Scientist: The target is 8-oxo-dGTP diphosphatase 1, and the binder is a nanobody, numbered sequentially along its chain rather than by an antibody scheme.

Target sequence: MILAAGKVCVIHRPDYEDWSLPKGKLDEGESHEDAALREVHEETGLRCTLGAELSPQQYVDRKGRPKTVRWWAMAVVDDEGLTPSDEVDERRWIPVAEAEALLDYEHDRALVREALASADRA

Starting nanobody: EVQLVESGGGVVQPGRSLRLSCAASGFRFSPRVMHWVRQAPGKGLEWIGNIYARGRTDYNPSLKSLVTISRDDSTNTLYLQMNSLRAEDTAIYYCARQSSFPDGLDYWGKGTLVTVSS

Co-folded model of the target and the binder:
């Protein structure tokens, strides 16, 4: 989850016609942290640093295999610009307080709420 | 609360057809990709197919000629049409909702049992 100036970066996927947080899978021999930064860069064009780890996500794939996804808050170091692709065709910066209404997936909304709650305690 | 409730299962004779329904509630149904999956007794899960928001379908190649998935967004209902049923089609049939991960299903119904027996 990428945060800058009170906004969160969300992506649009044309095959699903949805808005979601950037994410991706590990490559062989890659740490979870390196995969997260690489996938964010591939999907958004943003180079980031890792912040706090957020609540993990669990799902079951269509073969019945359980999967665990680790999530981090991220800060932007550099913006190389989005190159639109068949997988991601748009990115958008949305005020964190408004992002929940745009995001199509419950876990993505929960991560936004988690980030807001952490900010209030700080 | 998200709910997926399958219905239409039961005992059916070989060679017959059967249409299963899945009633969806608690989320915006029309934009969501939906799936059918089955599990035969003592077997692993077998993916049947999916249907996209605009009605495009993908099927398991081994089942493609036997099944048709459709949806009715006005009633929030997913359908599975099965034809020429055989004993090997005996299974619990589940509807499931696409997660944000292409290979992932984030909500499953409780299933409906279809038994093909003479």
């Amino acid at each position: 989850m990428i945060l800058a100036a009170g906004k969160v970066c969300v992506i649009h996927r044309p095959d699903y016609e949805d808005w979601s947080l950037p994410k991706g899978k590990l490559d062989e021999g890659e740490s979870h942290e390196d995969a997260a930064l690489r996938e964010v860069h591939e999907e958004t064009g943003l180079r980031c640093t890792l912040g706090a780890e957020l609540s993990p996500q669990q799902y079951v794939d269509r073969k019945g295999r359980p999967k665990t996804v680790r999530w981090w808050a991220m800060a932007v170091v550099d913006d190389e610009g989005l190159t639109p692709s068949d997988e991601v065709d748009e990115r958008r910066w949305i005020p964190v307080a408004e992002a929940e209404a745009l995001l199509d997936y419950e876990h993505d909304r929960a991560l936004v709420r988690e980030a807001l709650a952490s900010a209030d305690r700080a | 609360e998200v709910q997926l409730v399958e219905s239409g299962g039961g005992v059916v004779q070989p060679g017959r057809s059967l249409r299963l329904s899945c009633a969806a509630s608690g989320f915006r149904f029309s934009p969501r990709v939906m799936h059918w999956v089955r599990q035969a007794p003592g077997k692993g899960l077998e993916w049947i197919g999916n249907i996209y928001a605009r009605g495009r379908t993908d099927y398991n190649p081994s089942l493609k000629s036997l099944v048709t998935i459709s949806r009715d967004d006005s009633t929030n209902t997913l359908y599975l049409q099965m034809n020429s049923l055989r004993a090997e089609d005996t299974a619990i049939y589940y509807c499931a909702r696409q997660s944000s991960f292409p290979d992932g299903l984030d909500y499953w119904g409780k299933g409906t049992l279809v038994t093909v027996s003479s």

Where is the site?

Colleague: It spans the target's strands and loops around R13 to K25 and Q57 to V69, plus D104, Y105 and their flanking helices. The nanobody's CDR3 loop supplies much of the contact, helped by CDR1, CDR2 and the framework. All structures and binding outcomes here are computed predictions, not measurements.

Scientist: What do S99T and S100H in CDR3 do?

Colleague: The mutant ranks far lower than the start. Originally, the binder's S99 grazes target Y59 and Y105, while S100 rests on target Y105 and makes a backbone hydrogen bond with target R13. The mutant has no reliable pose. Histidine may be too bulky here, but the two changes aren't separated.

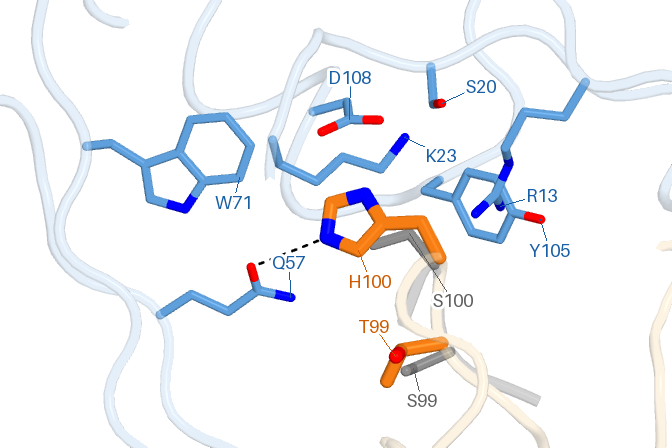
S99T and S100H near target R13, K23 and Y105, with old side chains gray, new ones orange and target residues blue. Each close-up shows one of several predicted models, with close polar atoms joined by dashes; the discussion ignores those that don't recur across predictions.

Scientist: And A53S in CDR2 with Q98E in CDR3?

Colleague: Predicted affinity decreases. The binder's A53 has no stable contact, and Q98 only brushes target Y16 and Y105. A negative charge may sit poorly beside those rings, but the new pose is too uncertain to tell.

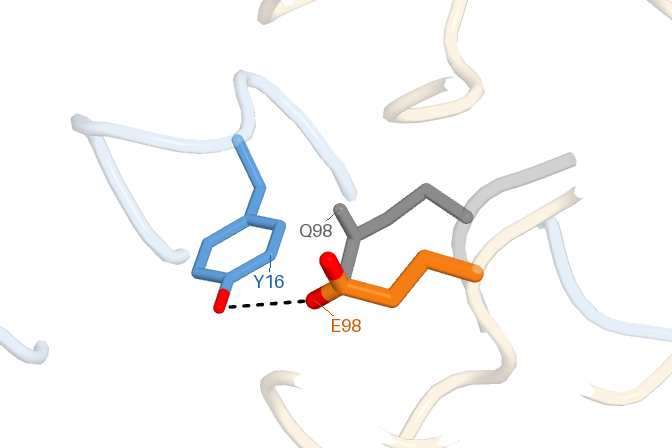
Q98E beside target Y16.

Scientist: How about G104D alone, in CDR3?

Colleague: It is predicted to bind much worse. This glycine lies lightly against target Y59, V60 and D61, and the mutant can't be placed with confidence. Aspartate may crowd that strand, repel D61 or restrict a backbone bend that glycine allows.

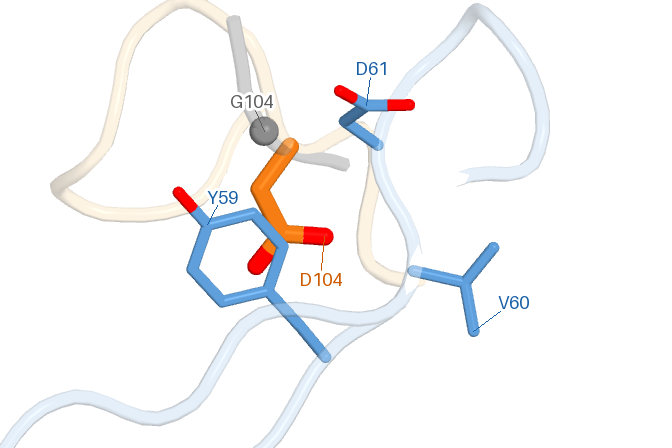
G104D beside target Y59, V60 and D61.

Scientist: What happens with R97H and S99T in CDR3?

Colleague: The modelled interaction gets stronger, making this the best design so far, and both changes carry forward. Binder R97 has no lasting partner, whereas H97 grazes target E106. T99 packs against target Y59, which serine only brushes, plausibly through its extra methyl group. Binder V2, F101 and Y107 gain contacts with target E106, G24 and V60, respectively, while binder D103 loses its packing on target D61 and its backbone bond to R62. Neither change earns sole credit, but S100H now looks the likelier problem in the first mutant.

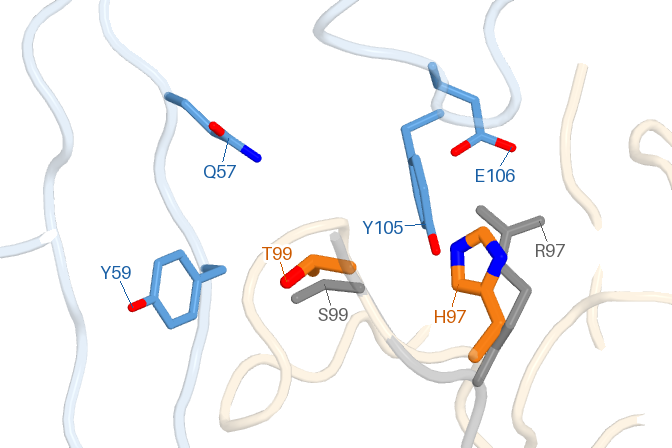
R97H and S99T with target Y59, Y105 and E106.

Scientist: What about R54K in CDR2 and P102W in CDR3?

Colleague: That ranks far below the best design so far, with no dependable pose. Beforehand, binder R54 forms a salt bridge with target E17, and binder P102 sits against target Y16. Lysine keeps the charge with less reach, while tryptophan replaces a compact, rigid residue with a large one, so I suspect a distorted CDR3.

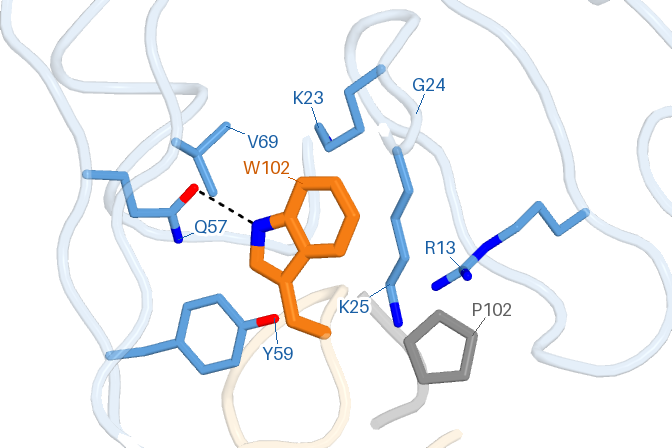
P102W with target K23, K25 and Y59.

Scientist: And R28T in CDR1 with S100G in CDR3?

Colleague: Predicted affinity decreases sharply. Threonine loses the salt bridge from binder R28 to target D104. Glycine keeps the backbone hydrogen bond to target R13 but gives up serine's packing on target K23 and Y105, and binder R32 also leaves Y105. Binder D103 regains its backbone bond to target R62, so backbone bonds apparently don't make up for the missing side chains.

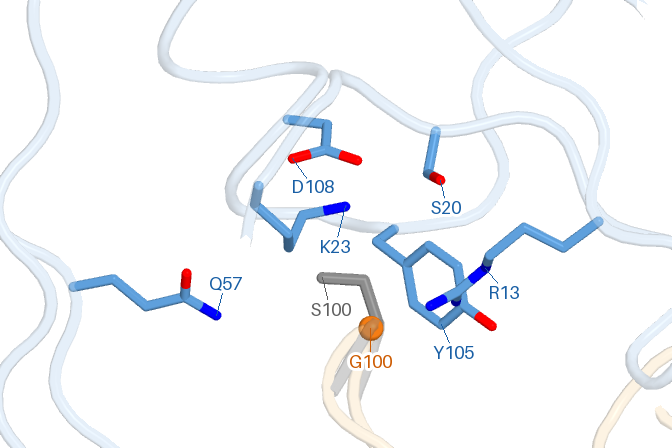
S100G among target R13, K23 and Y105.

Scientist: How do G104M and L105W in CDR3 fare?

Colleague: They are predicted to weaken binding greatly. Locally, contact grows: methionine lies against target Y59 and K67, and tryptophan keeps leucine's backbone bond to target V60 and packing on R62 while adding D61. However, binder P102 leaves target Y16, and binder D103 loses its salt bridge to target K25. The added bulk may shift the loop away from more valuable partners.

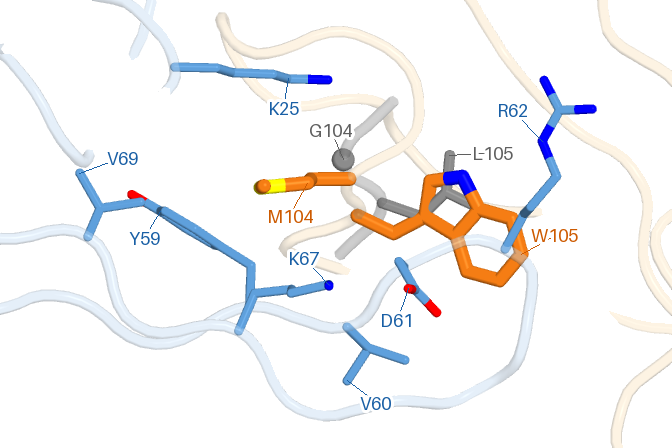
G104M and L105W with target Y59, V60, D61, R62 and K67.

Scientist: What of Q98W with L105R, also in CDR3?

Colleague: The modelled interaction gets much weaker, and no trustworthy pose emerges. Tryptophan may not fit where glutamine skims target Y16 and Y105. Arginine, meanwhile, replaces a leucine that rests on target R62, potentially bringing two positive charges together.

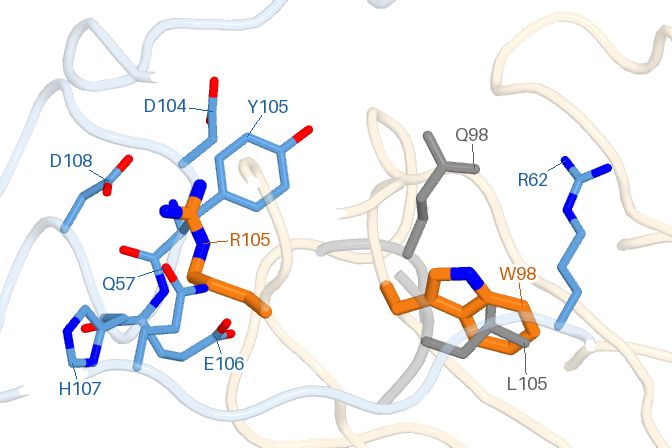
Q98W and L105R laid onto the earlier design's pose, with target R62 and Y105.

Scientist: What does F29R in CDR1 do?

Colleague: Predicted affinity increases, and the change joins the best design so far. Phenylalanine has no consistent target contact, whereas arginine packs against target D104 and forms a salt bridge with it. Binder R28 moves from that aspartate to target E100 and the like-charged R109. Binder R32 loses its hydrogen bond to target D104's backbone, and binder V2 leaves target E106. The likely benefit is that an unused position now complements an acidic residue.

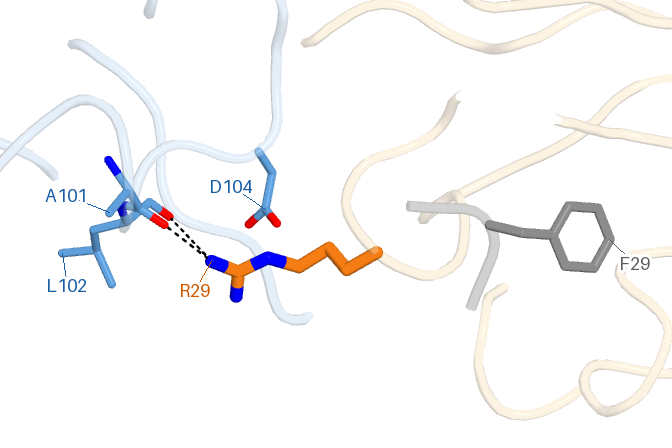
F29R near target A101, L102 and D104, with the old binder laid onto the new pose.

Scientist: And V33M in CDR1 with Q98I in CDR3?

Colleague: This mutant ranks higher, so both changes are kept. Methionine lies against target Y16, as valine does. Isoleucine turns glutamine's glancing contact with target Y105 into packing, plausibly because a hydrophobic side chain suits the ring. Elsewhere, binder L105 gains contact with target D61, and binder D103 loses a hydrogen bond to target Y59.

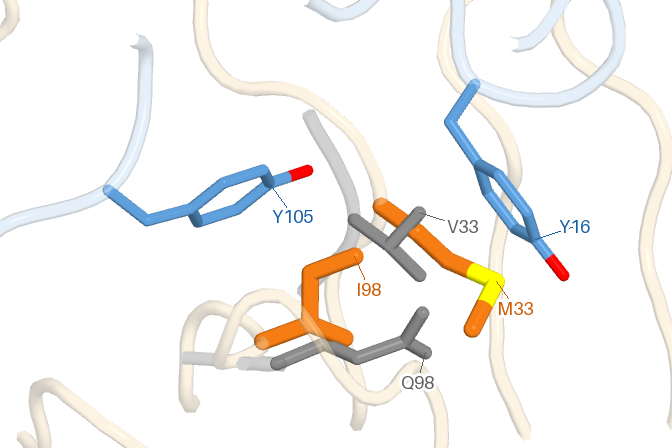
V33M and Q98I with target Y16 and Y105.

Scientist: How about R54Y and R56P in CDR2?

Colleague: The pair is predicted to bind far worse, and its placement is uncertain. Tyrosine cannot reproduce the salt bridge from binder R54 to target E17. Binder R56 hardly reaches target D15, but proline there could reshape the loop.

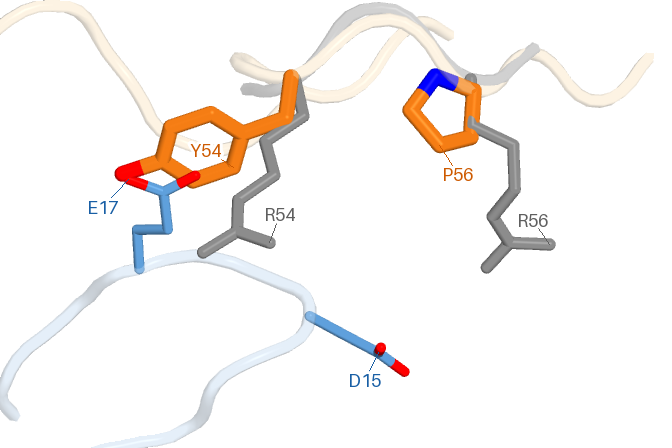
R54Y and R56P laid onto the earlier design's pose, near target D15 and E17.

Scientist: What follows from R28H in CDR1 and T99R in CDR3?

Colleague: A large decrease in predicted affinity. Before the changes, binder R28 rests against target R109, and binder T99 against target Y59. Without a credible new pose, I can only suggest that a long, charged arginine fits poorly in threonine's place.

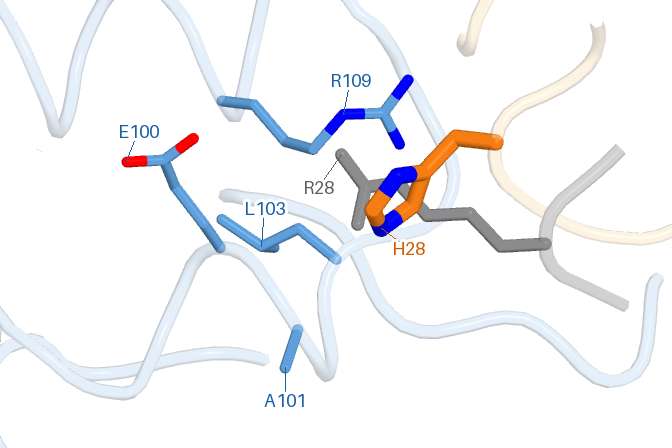
R28H near target E100 and R109.

Scientist: And R28W together with P102W?

Colleague: It ranks much lower, with no clear binding geometry. The tryptophans replace the binder's arginine at target R109 and proline at target Y16. Both mutants carrying P102W so far do badly, which suggests limited room there, though each has another change.

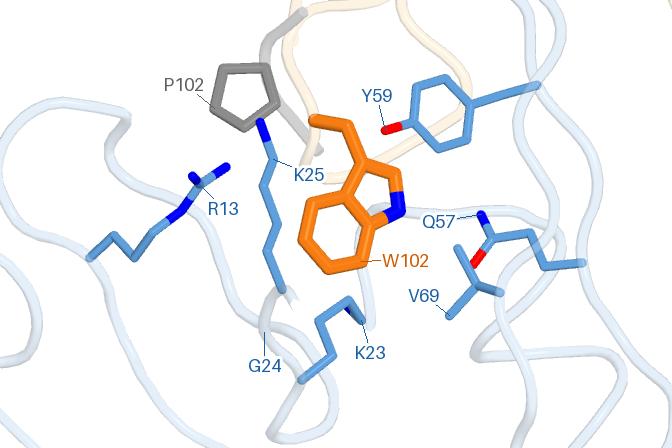
P102W with target R13, K23 and Y59.

Scientist: What about R28I with L105N?

Colleague: The modelled interaction gets far weaker, leaving the new contacts unresolved. Besides replacing the arginine beside target R109, this removes the leucine lying across target D61 and R62. Asparagine could still offer a backbone bond to target V60, but its polar side chain may cover that surface poorly.

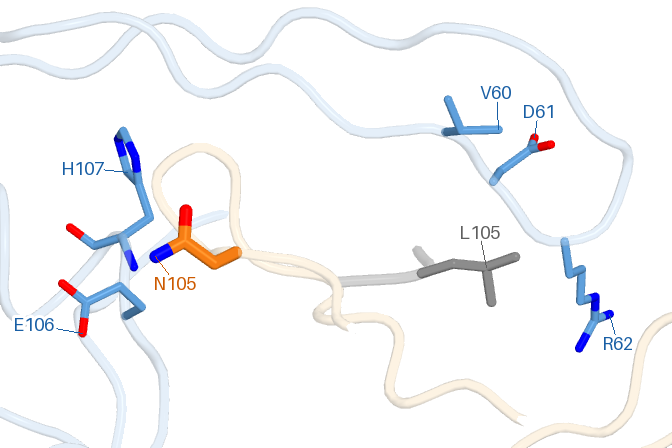
L105N laid onto the earlier design's pose, with target V60, D61 and R62.

Scientist: What does I98Q do, restoring the original CDR3 residue?

Colleague: It is predicted to weaken binding, so isoleucine stays. Packing on target Y105 fades to light contact with Y16 and Y105, and binder L105 leaves target D61, although binder D103 recovers its hydrogen bond to target Y59. Because binder M33 remains, this isolates a contribution from isoleucine. Whether methionine also helps is unsettled.

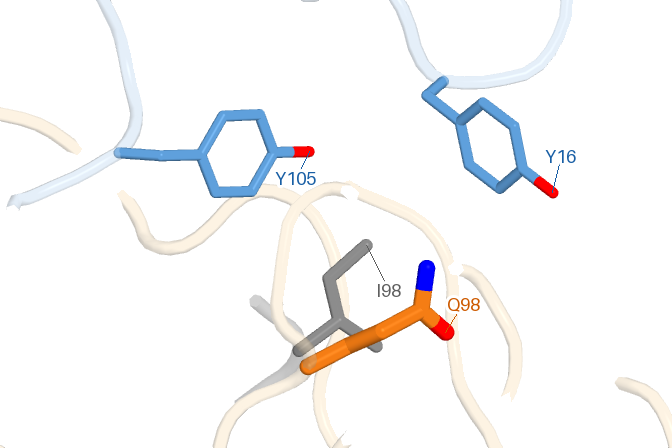
I98Q beside target Y16 and Y105.

Scientist: And R32H in CDR1 paired with L105N?

Colleague: That is predicted to bind much worse, with no convincing pose. In the best design so far, binder R32 hydrogen bonds to the backbone of target E17 and lies against target D18 and D104. Histidine is shorter and mostly neutral, so it probably suits this acidic patch less well. Losing leucine's packing on target D61 and R62 may also matter.

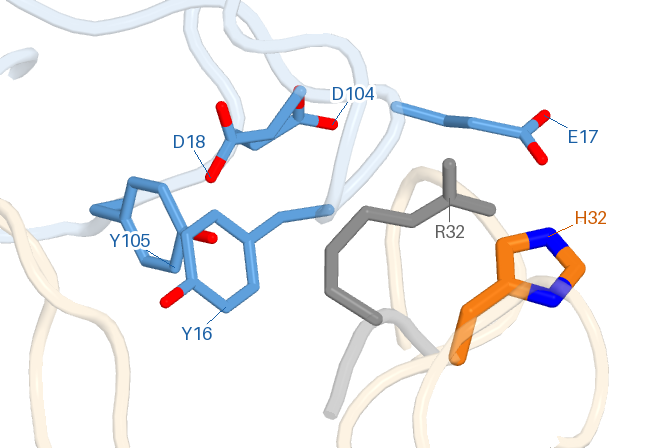
R32H laid onto the earlier design's pose, near target E17, D18 and D104.

Scientist: How do R29Q in CDR1 and D103F in CDR3 compare?

Colleague: Predicted affinity decreases steeply. The mutant's pose is unreliable, but each change removes a charge used in a salt bridge: binder R29 with target D104, and binder D103 with target K25. Any relief from removing a negative charge near target D61 seems insufficient.

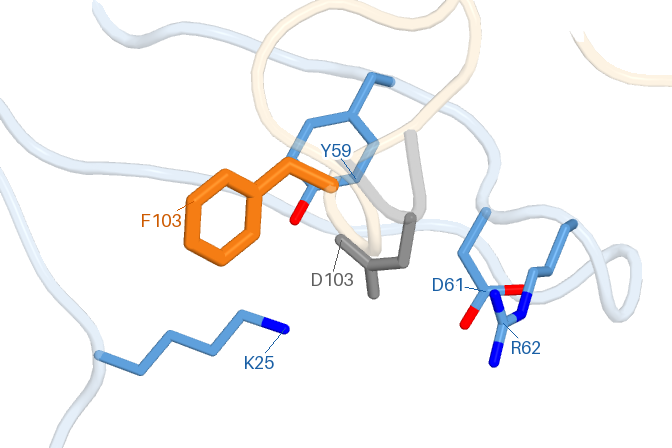
D103F laid onto the earlier design's pose, near target K25, D61 and R62.

Scientist: What about I98Q with S100D in CDR3?

Colleague: It ranks far lower. Aspartate keeps serine's contacts and adds a salt bridge to target K23 and a hydrogen bond to target Q57, but it approaches the negative target D108. Glutamine again loosens contact with target Y105, and binder P102 leaves target Y16. The drop exceeds that of I98Q alone, suggesting that repulsion or the cost of burying a charge outweighs the new bonds.

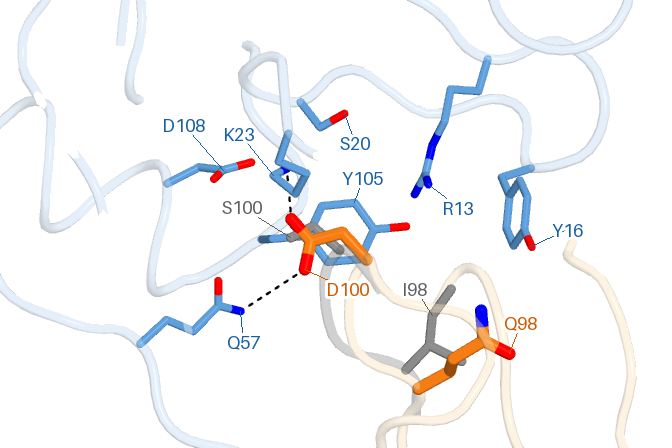
I98Q and S100D with target K23, Q57, Y105 and D108.

Scientist: And R28Q with P102Y?

Colleague: The modelled interaction gets much weaker, and the mutant has no well-defined placement. Glutamine replaces the arginine at target R109, and tyrosine the proline at target Y16. As with tryptophan, a large aromatic residue may disturb CDR3, though the accompanying change prevents a firm assignment.

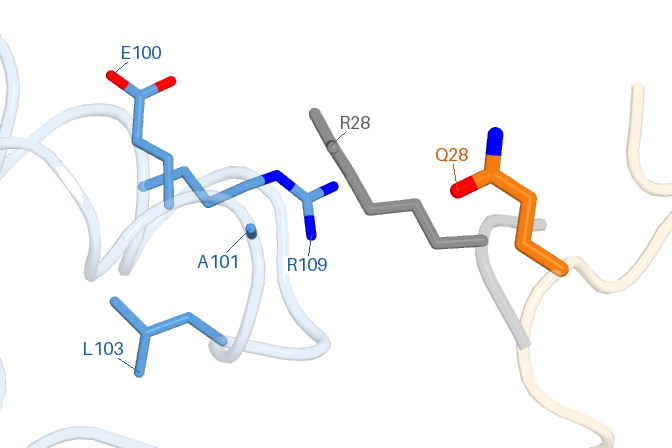
R28Q near target E100 and R109.

Scientist: Which design comes out best overall?

Colleague: The one carrying F29R, V33M, R97H, Q98I and S99T. It ranks far higher than the start, and its predicted interface is moderately confident.

Its sequence is: EVQLVESGGGVVQPGRSLRLSCAASGFRRSPRMMHWVRQAPGKGLEWIGNIYARGRTDYNPSLKSLVTISRDDSTNTLYLQMNSLRAEDTAIYYCAHITSFPDGLDYWGKGTLVTVSS

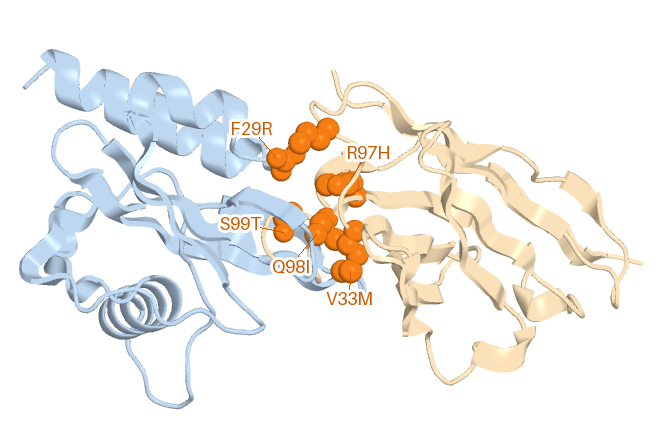
The whole final complex, with the target pale blue, the binder pale orange and side chains that differ from the start as orange spheres.

Scientist: So what does this target want from a binder?

Colleague: The predictions favor a closely fitted CDR3 with modestly sized side chains against the target's tyrosines: binder H97, I98 and S100 on Y105, T99 on Y59, and P102 on Y16, joined there by M33 from CDR1. The binder's aromatic F101, never varied, lies against target K23 to K25, Y59 and V69. Hydrophobic binder L105 pairs its backbone with target V60 and shares target R62 with framework W47.

Around that core, they favor complementary charges: binder R29 at target D104, R32 near target D18, R54 at target E17, and D103 at target K25. They argue against removing those charges, replacing binder S100 or G104, putting large aromatics at P102, or making L105 polar or bulky. Most of these cautions come from paired changes, so they are less certain than the single-change evidence for binder R29, I98 and G104.